Interviewer: The target is holo-[acyl-carrier-protein] synthase from Leifsonia xyli subsp. xyli: MIAGIGVDVVDLARFGRSLARTPALRDRLFTEAERGLPVHSLAARFAAKEALIKALGGSEGVRWHDLEIVSDEERNPAFVLRNVVERQALERGIAHIHVSMSHDAGIATAFVVLERDS

The starting minibinder is: QNMTPSEKKKASLEFIAEWAKRNPEFKEVAEEMSSLATREFDLVEAGDDDSSDVSASLYMKMDEYMSDKDYDQLQAILQ

Predicted complex (target, then binder):
């Protein structure tokens, strides 16, 4: 059963400018494992984190580092949730988190579907 | 700047309020920015590391809606 859906769109040029003029922002938004990626990959990951927050219905108690995106064995994106957001997902009975990211035409976009078993 | 956290909070909220007067179509966004700024400074005063996450959220709102000039001016207050 679908428990939530979120989508987000990020302007690549604008996102890149934000990181350049506020260097601490990269460290605040992304884990050590994520922050070395190219700007378009970071923009897609930010879109994915925003999409997940929308799918969860809000960001209360959620930290950006607790929303890490990794590549699975097949190079598909997947969330690793930690701490408050992990507990919130468990309390809602969320069994699967689906994420897709893309960038083209000067934007990055991400789509998140939360699924519970019943 | 050598402002105290309380002085930065007041100056930030005043800046956002003035920005909202110049951009009435973004009144709801300005309210969100004010809420984020308030929460960030309250967390800093409490010594709570969650202030960093709130700061990032505020900067992303500023980037989406403010001109470069307004962004730079508010950032100078927030530091």

Designer: All structures and effects on binding here are computed, and none has been measured experimentally.

Interviewer: The first variant changes binder Ala56 to Trp and Asp63 to Phe, both in helix 3. Ala56 rests against target Leu29, while Asp63 touches target Arg14, hydrogen-bonds to Ser18 and pairs with Arg21. How would you categorise it?

Designer: Affinity-reducing, by prediction. The variant has no reliable modelled placement, so its contacts are unknown. Two large rings may crowd the interface, but neither can be blamed alone.

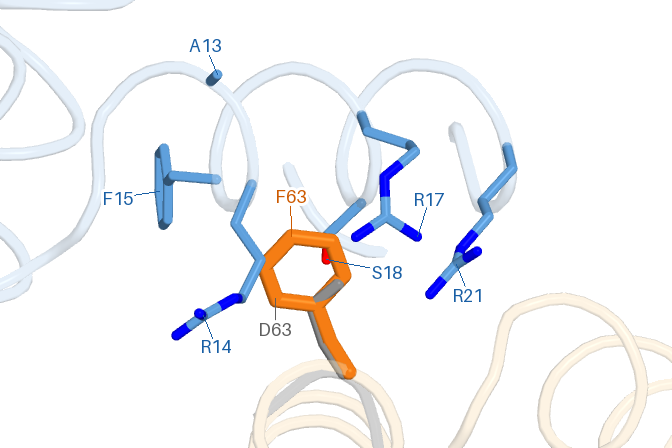
Binder Asp63 to Phe is overlaid on the starting pose near target Arg14, Ser18 and Arg21, with the old side chain gray, the new one orange and target residues blue. Throughout, dashed lines are the polar contacts of just the one model drawn; a bond that most other predictions lack is treated as absent in the text.

Interviewer: Does changing that same Asp63 to Gly, on its own, raise binding?

Designer: It does, by a large predicted margin. The aspartate's contacts go, but the backbones of binder Gly63, Glu64 and Met66 all hydrogen-bond to target Arg14, and binder Asp68 settles against target Arg21. Removing the side chain probably lets the arginine at target position 14 reach the backbone. This becomes the parent for further edits.

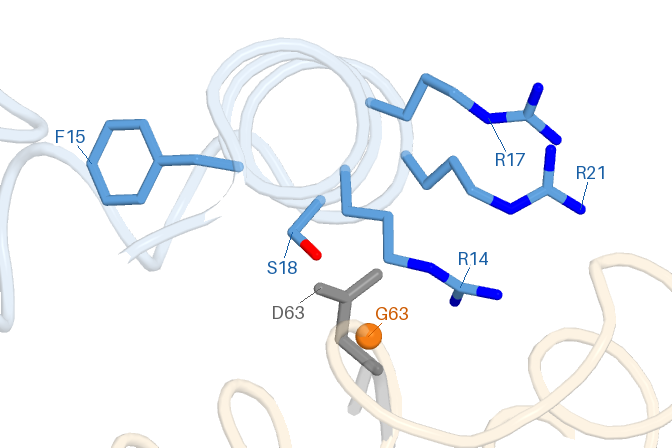
Binder Asp63 to Gly is shown with target Arg14, Ser18 and Arg21.

Interviewer: In helix 3, Ser52 grazes target Arg28, and Glu64 has that backbone bond. How do Ser52 to His and Glu64 to Lys together change binding?

Designer: They boost predicted binding, and both carry forward. His52 lies against target Arg28, while Lys64 keeps the backbone bond and adds a salt bridge to target Asp8. Either or both could be responsible.

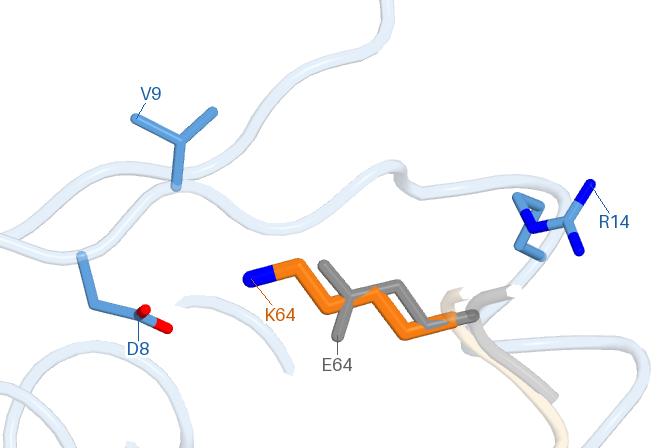
Binder Glu64 to Lys is shown with target Asp8, Val9 and Arg14.

Interviewer: Categorise Asp53 to Asn combined with Lys64 to Glu. Asp53, also in helix 3, touches target Arg63 and Trp64 and hydrogen-bonds with the latter.

Designer: Affinity-neutral in the model, so the parent stays. Asn53 still touches target Arg63 and bonds to the backbone of target Val62 and Trp64. Glu64 loses the bridge to target Asp8, so that bridge may matter little, unless the edits offset each other.

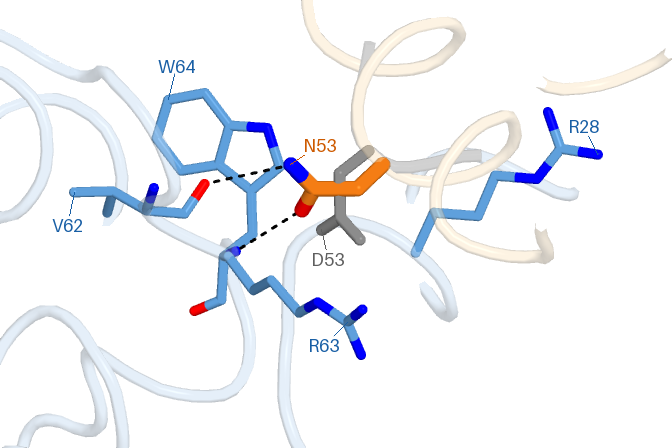
Binder Asp53 to Asn is shown with target Val62, Arg63 and Trp64.

Interviewer: Further along helix 3, Ser57 hydrogen-bonds to target Trp64. Does Ser57 to Thr raise binding?

Designer: It doesn't; predicted binding is flat. Threonine also has a hydroxyl and keeps the bond, though binder Lys64 loses its salt bridge. The extra methyl seems to offer nothing.

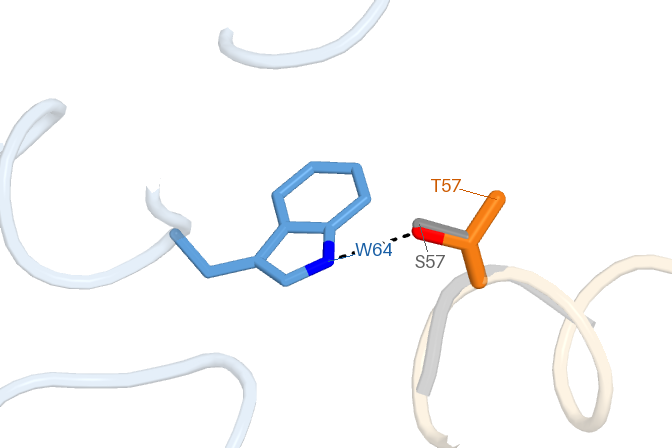
Binder Ser57 to Thr is shown with target Trp64.

Interviewer: Asp50, early in helix 3, forms a salt bridge with target Arg63. How does Asp50 to Phe change binding?

Designer: It boosts computed binding and joins the parent. The ring lies across the target loop at Gly61, Val62 and Arg63, while binder Asp49 and Asp53 take up salt bridges to that arginine. The binder apparently gains packing while neighbours preserve the charge pairing.

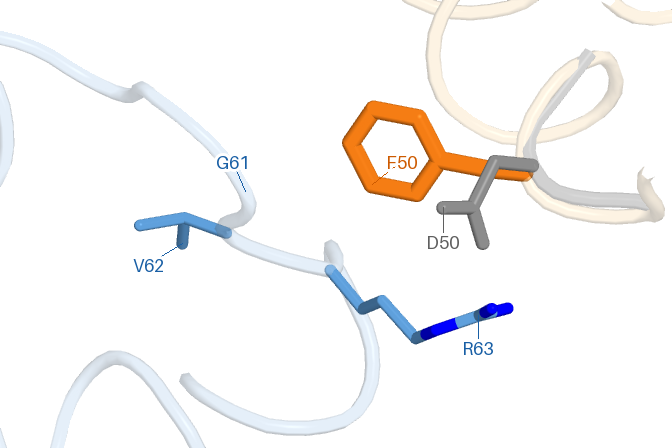
Binder Asp50 to Phe is shown with target Gly61, Val62 and Arg63.

Interviewer: In helix 2, Arg39 pairs with target Glu60. Categorise Arg39 to Lys.

Designer: Affinity-neutral, by prediction. Lysine keeps the salt bridge, suggesting either positive side chain serves. The parent retains arginine.

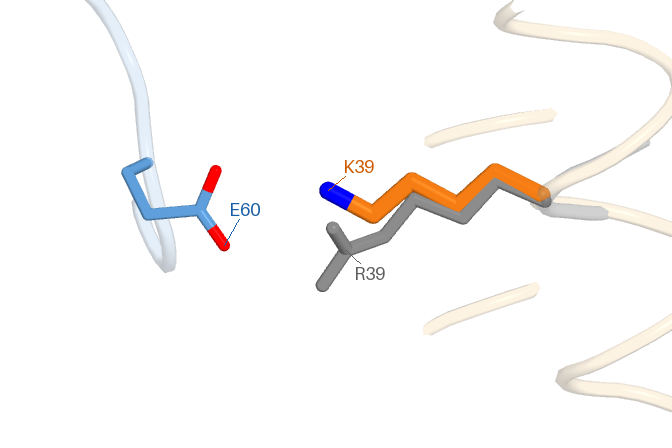
Binder Arg39 to Lys is shown with target Glu60.

Interviewer: Binder His52 leans on target Arg28. Does His52 to Lys raise binding?

Designer: It doesn't; modelled binding holds level. Lysine rests on the same arginine, so the ring appears dispensable.

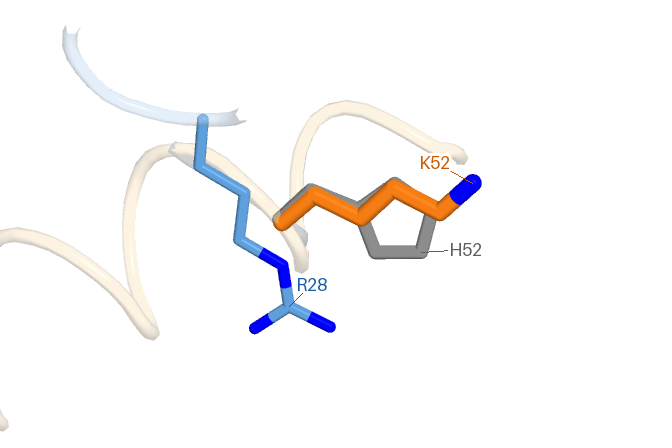
Binder His52 to Lys is shown with target Arg28.

Interviewer: Return to binder Ser57 and its hydrogen bond to target Trp64. What does Ser57 to Lys do?

Designer: It leaves predicted binding as is. Lysine lies against the tryptophan without the bond, and binder Met60 loses a contact with target Leu25. The new packing may compensate, or those interactions may be minor.

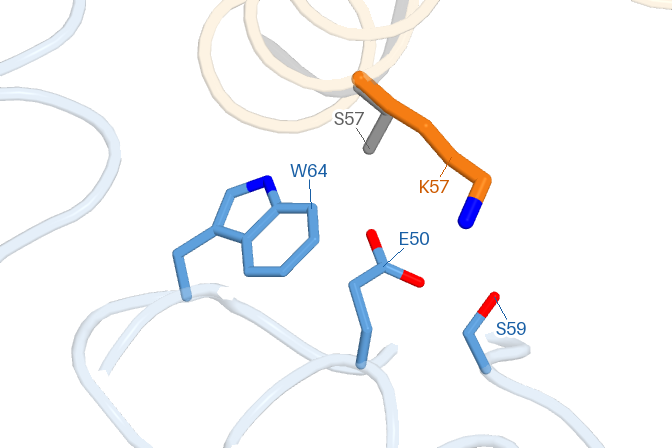
Binder Ser57 to Lys is shown with target Glu50, Ser59 and Trp64.

Interviewer: Categorise His52 to Glu, which puts an acid where histidine meets target Arg28.

Designer: Affinity-neutral in the model. Despite its opposite charge, glutamate only brushes the arginine. Close packing here seems to count for little, which leaves the earlier gain from positions 52 and 64 unexplained.

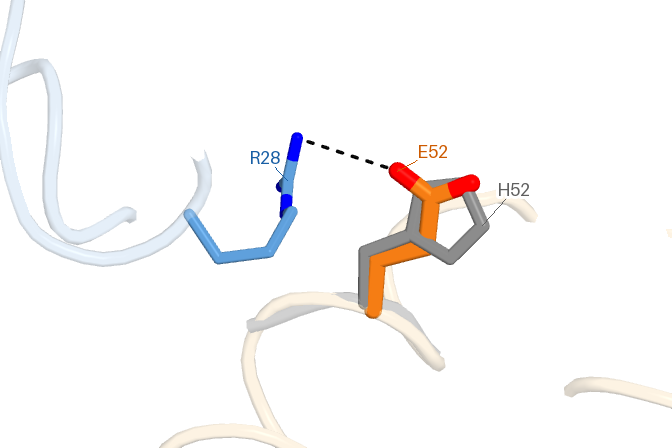
Binder His52 to Glu is shown with target Arg28.

Interviewer: Binder Asp53 now pairs with target Arg63 as well as bonding to Trp64. Does Asp53 to Arg raise binding?

Designer: It doesn't; it lowers predicted binding sharply. Arg53 hydrogen-bonds to target Ser59 and the Val62 backbone, but loses the salt bridge and the side-chain bond to the Trp64 backbone. Binder Ser57 and Met60 also lose contacts with target Trp64 and Leu25, respectively. A long, positive side chain probably fits poorly beside target Arg63.

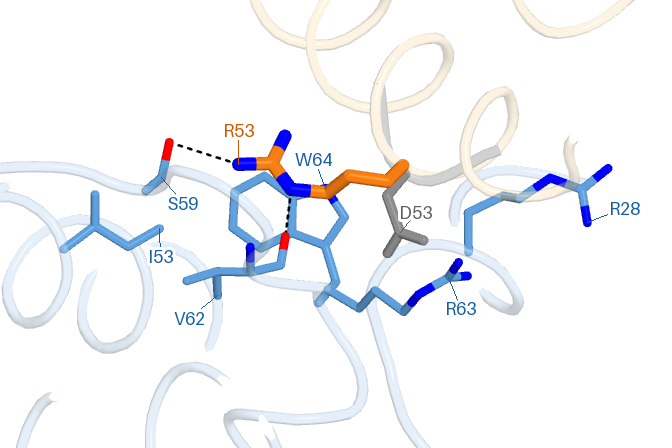
Binder Asp53 to Arg is shown with target Ser59, Val62, Arg63 and Trp64.

Interviewer: Binder Ala56 sits against target Leu29. How does Ala56 to Glu change binding?

Designer: It erodes computed binding severely. Glutamate touches target Leu25 and Leu29 and forms a salt bridge with Arg28, while binder Ser55 loses its hydrogen bond to that arginine. Burying a charge among leucines likely costs more than the bridge returns.

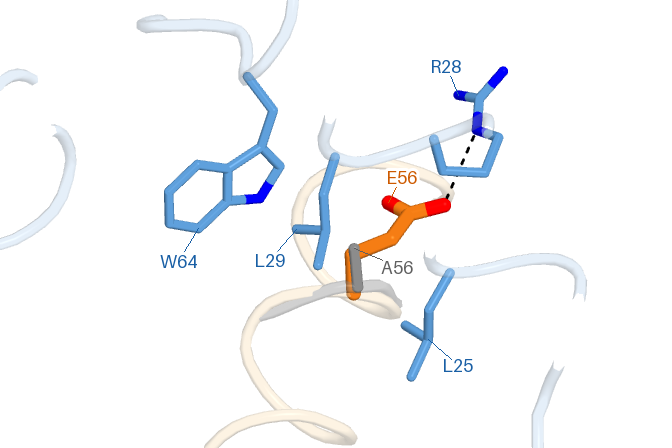
Binder Ala56 to Glu is shown with target Leu25, Arg28 and Leu29.

Interviewer: Met60, in helix 3, nestles among target Phe15, Leu25, Leu29 and Phe46. Categorise Met60 to Leu.

Designer: Affinity-reducing, by prediction. Leucine touches the same residues, so the contacts don't explain it. Flexible, unbranched methionine may simply fit this hydrophobic patch better.

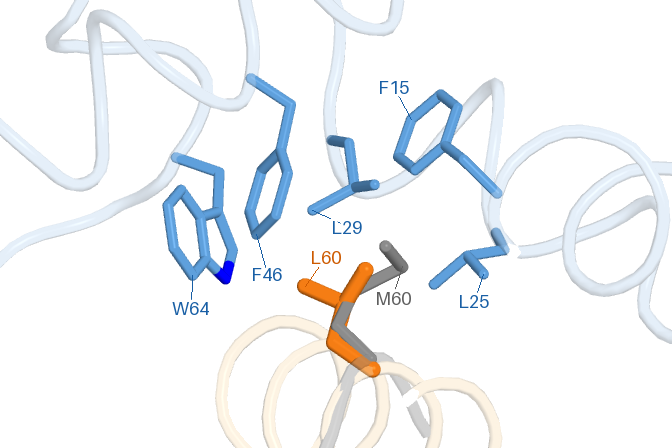
Binder Met60 to Leu is shown with target Phe15, Leu25, Leu29 and Phe46.

Interviewer: In helix 4, Asp68 touches target Arg17 and Arg21, with a salt bridge to the former. Does Asp68 to Gln raise binding?

Designer: It doesn't; expected binding is about the same. Glutamine keeps only the packing against target Arg17, so the bridge seems to contribute little.

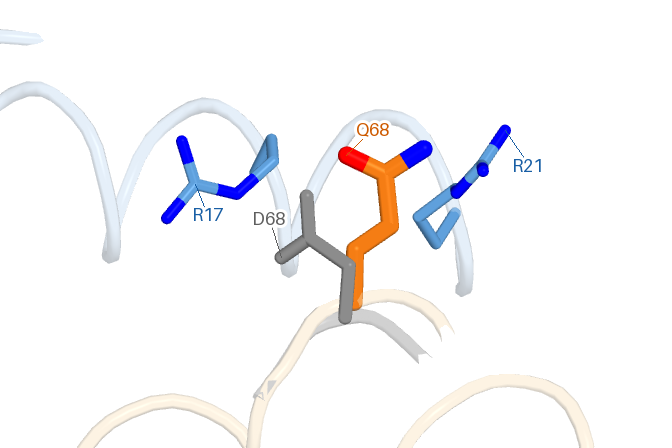
Binder Asp68 to Gln is shown with target Arg17 and Arg21.

Interviewer: Binder Phe50 covers target Gly61 through Arg63, and Tyr71, in helix 4, touches target Arg21 and hydrogen-bonds to Thr22. What do Phe50 to Leu and Tyr71 to Phe do together?

Designer: They erode predicted binding. Leu50 misses target Val62, and Phe71 lacks the hydroxyl for target Thr22. Binder Ser55, Ala56 and Asp68 lose contacts too, although binder Asp53 gains a bridge to target Arg28 and binder Lys64 a bond to the target's Val9 backbone. Either edit could account for the decline.

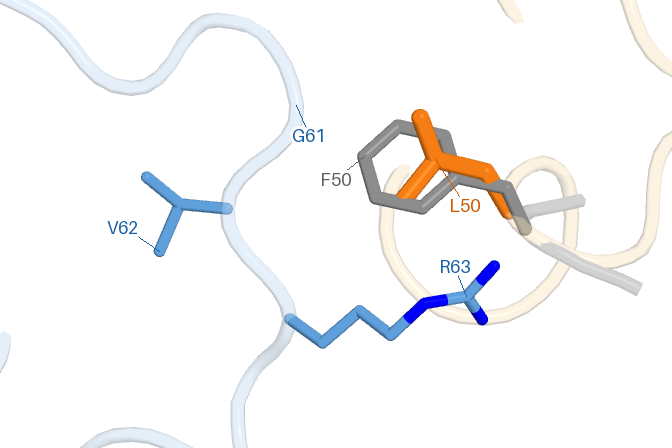
Binder Phe50 to Leu is shown with target Gly61, Val62 and Arg63.

Interviewer: Binder Gly63 bonds to target Arg14 through its backbone. Categorise Gly63 to Ser.

Designer: Affinity-neutral in the model. Serine keeps that bond and adds one to target Ser18, while binder Met60 loses touch with target Leu25. A small, uncharged residue seems sufficient here.

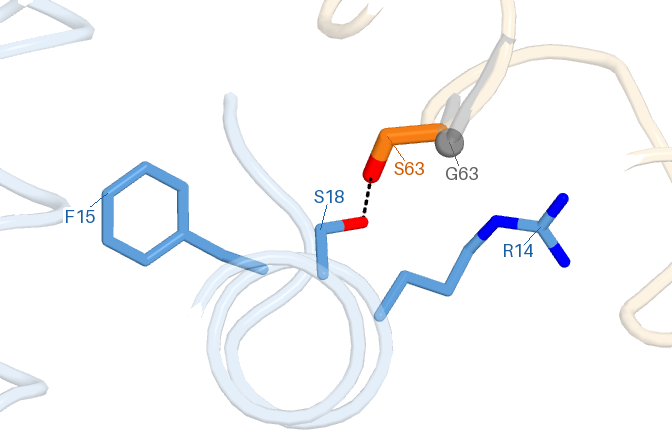
Binder Gly63 to Ser is shown with target Arg14, Phe15 and Ser18.

Interviewer: Ser35, in helix 2, makes no consistent contact with the target. Does Ser35 to Ala raise binding?

Designer: It doesn't; predicted binding is flat. Alanine makes no lasting contact either, as expected for a position outside the interface.

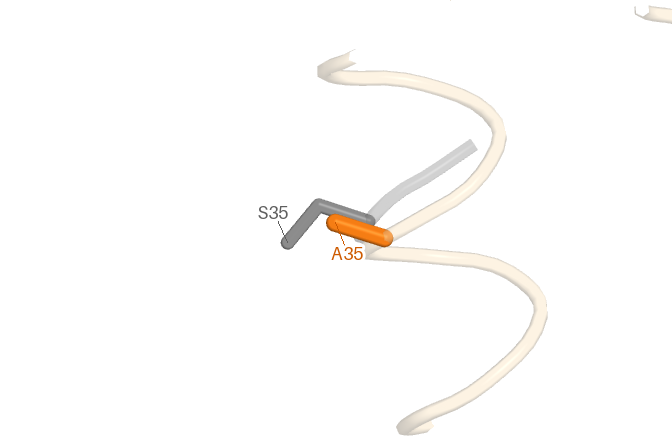
Binder Ser35 to Ala is shown, with no target residue near enough to draw.

Interviewer: Which design comes out best overall?

Designer: The parent carrying Asp50 to Phe, Ser52 to His, Asp63 to Gly and Glu64 to Lys. Its interface is modelled with confidence, and it is predicted to bind far better than the start: QNMTPSEKKKASLEFIAEWAKRNPEFKEVAEEMSSLATREFDLVEAGDDFSHDVSASLYMKMGKYMSDKDYDQLQAILQ

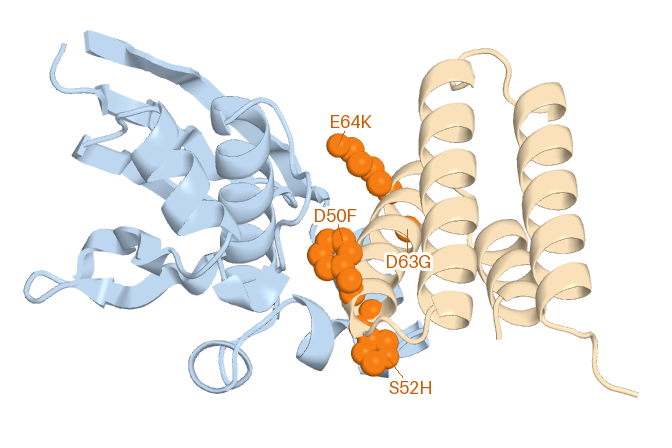
The whole complex shows the target in pale blue and the binder in pale orange, with side chains changed from the start as orange spheres.

Interviewer: What does this target want from a binder?

Designer: The predictions favor an interface carried by binder helix 3: phenylalanine at 50 against the target loop, aspartate at 53 beside target Arg63, and alanine at 56 and methionine at 60 on the hydrophobic patch. At binder position 63 they favor glycine or serine, with the nearby backbone bonding to target Arg14. Asparagine may also serve at 53, and Tyr71 is prudent to keep, though both inferences rest on paired edits. Binder positions 35, 39, 52, 57 and 68 tolerate the substitutions tried.

The predictions argue against arginine at 53, glutamate at 56, leucine at 60, aspartate at 63, and large rings at 56 and 63 together. Although this target surface is rich in arginine, a close fit appears to matter more than an extra salt bridge.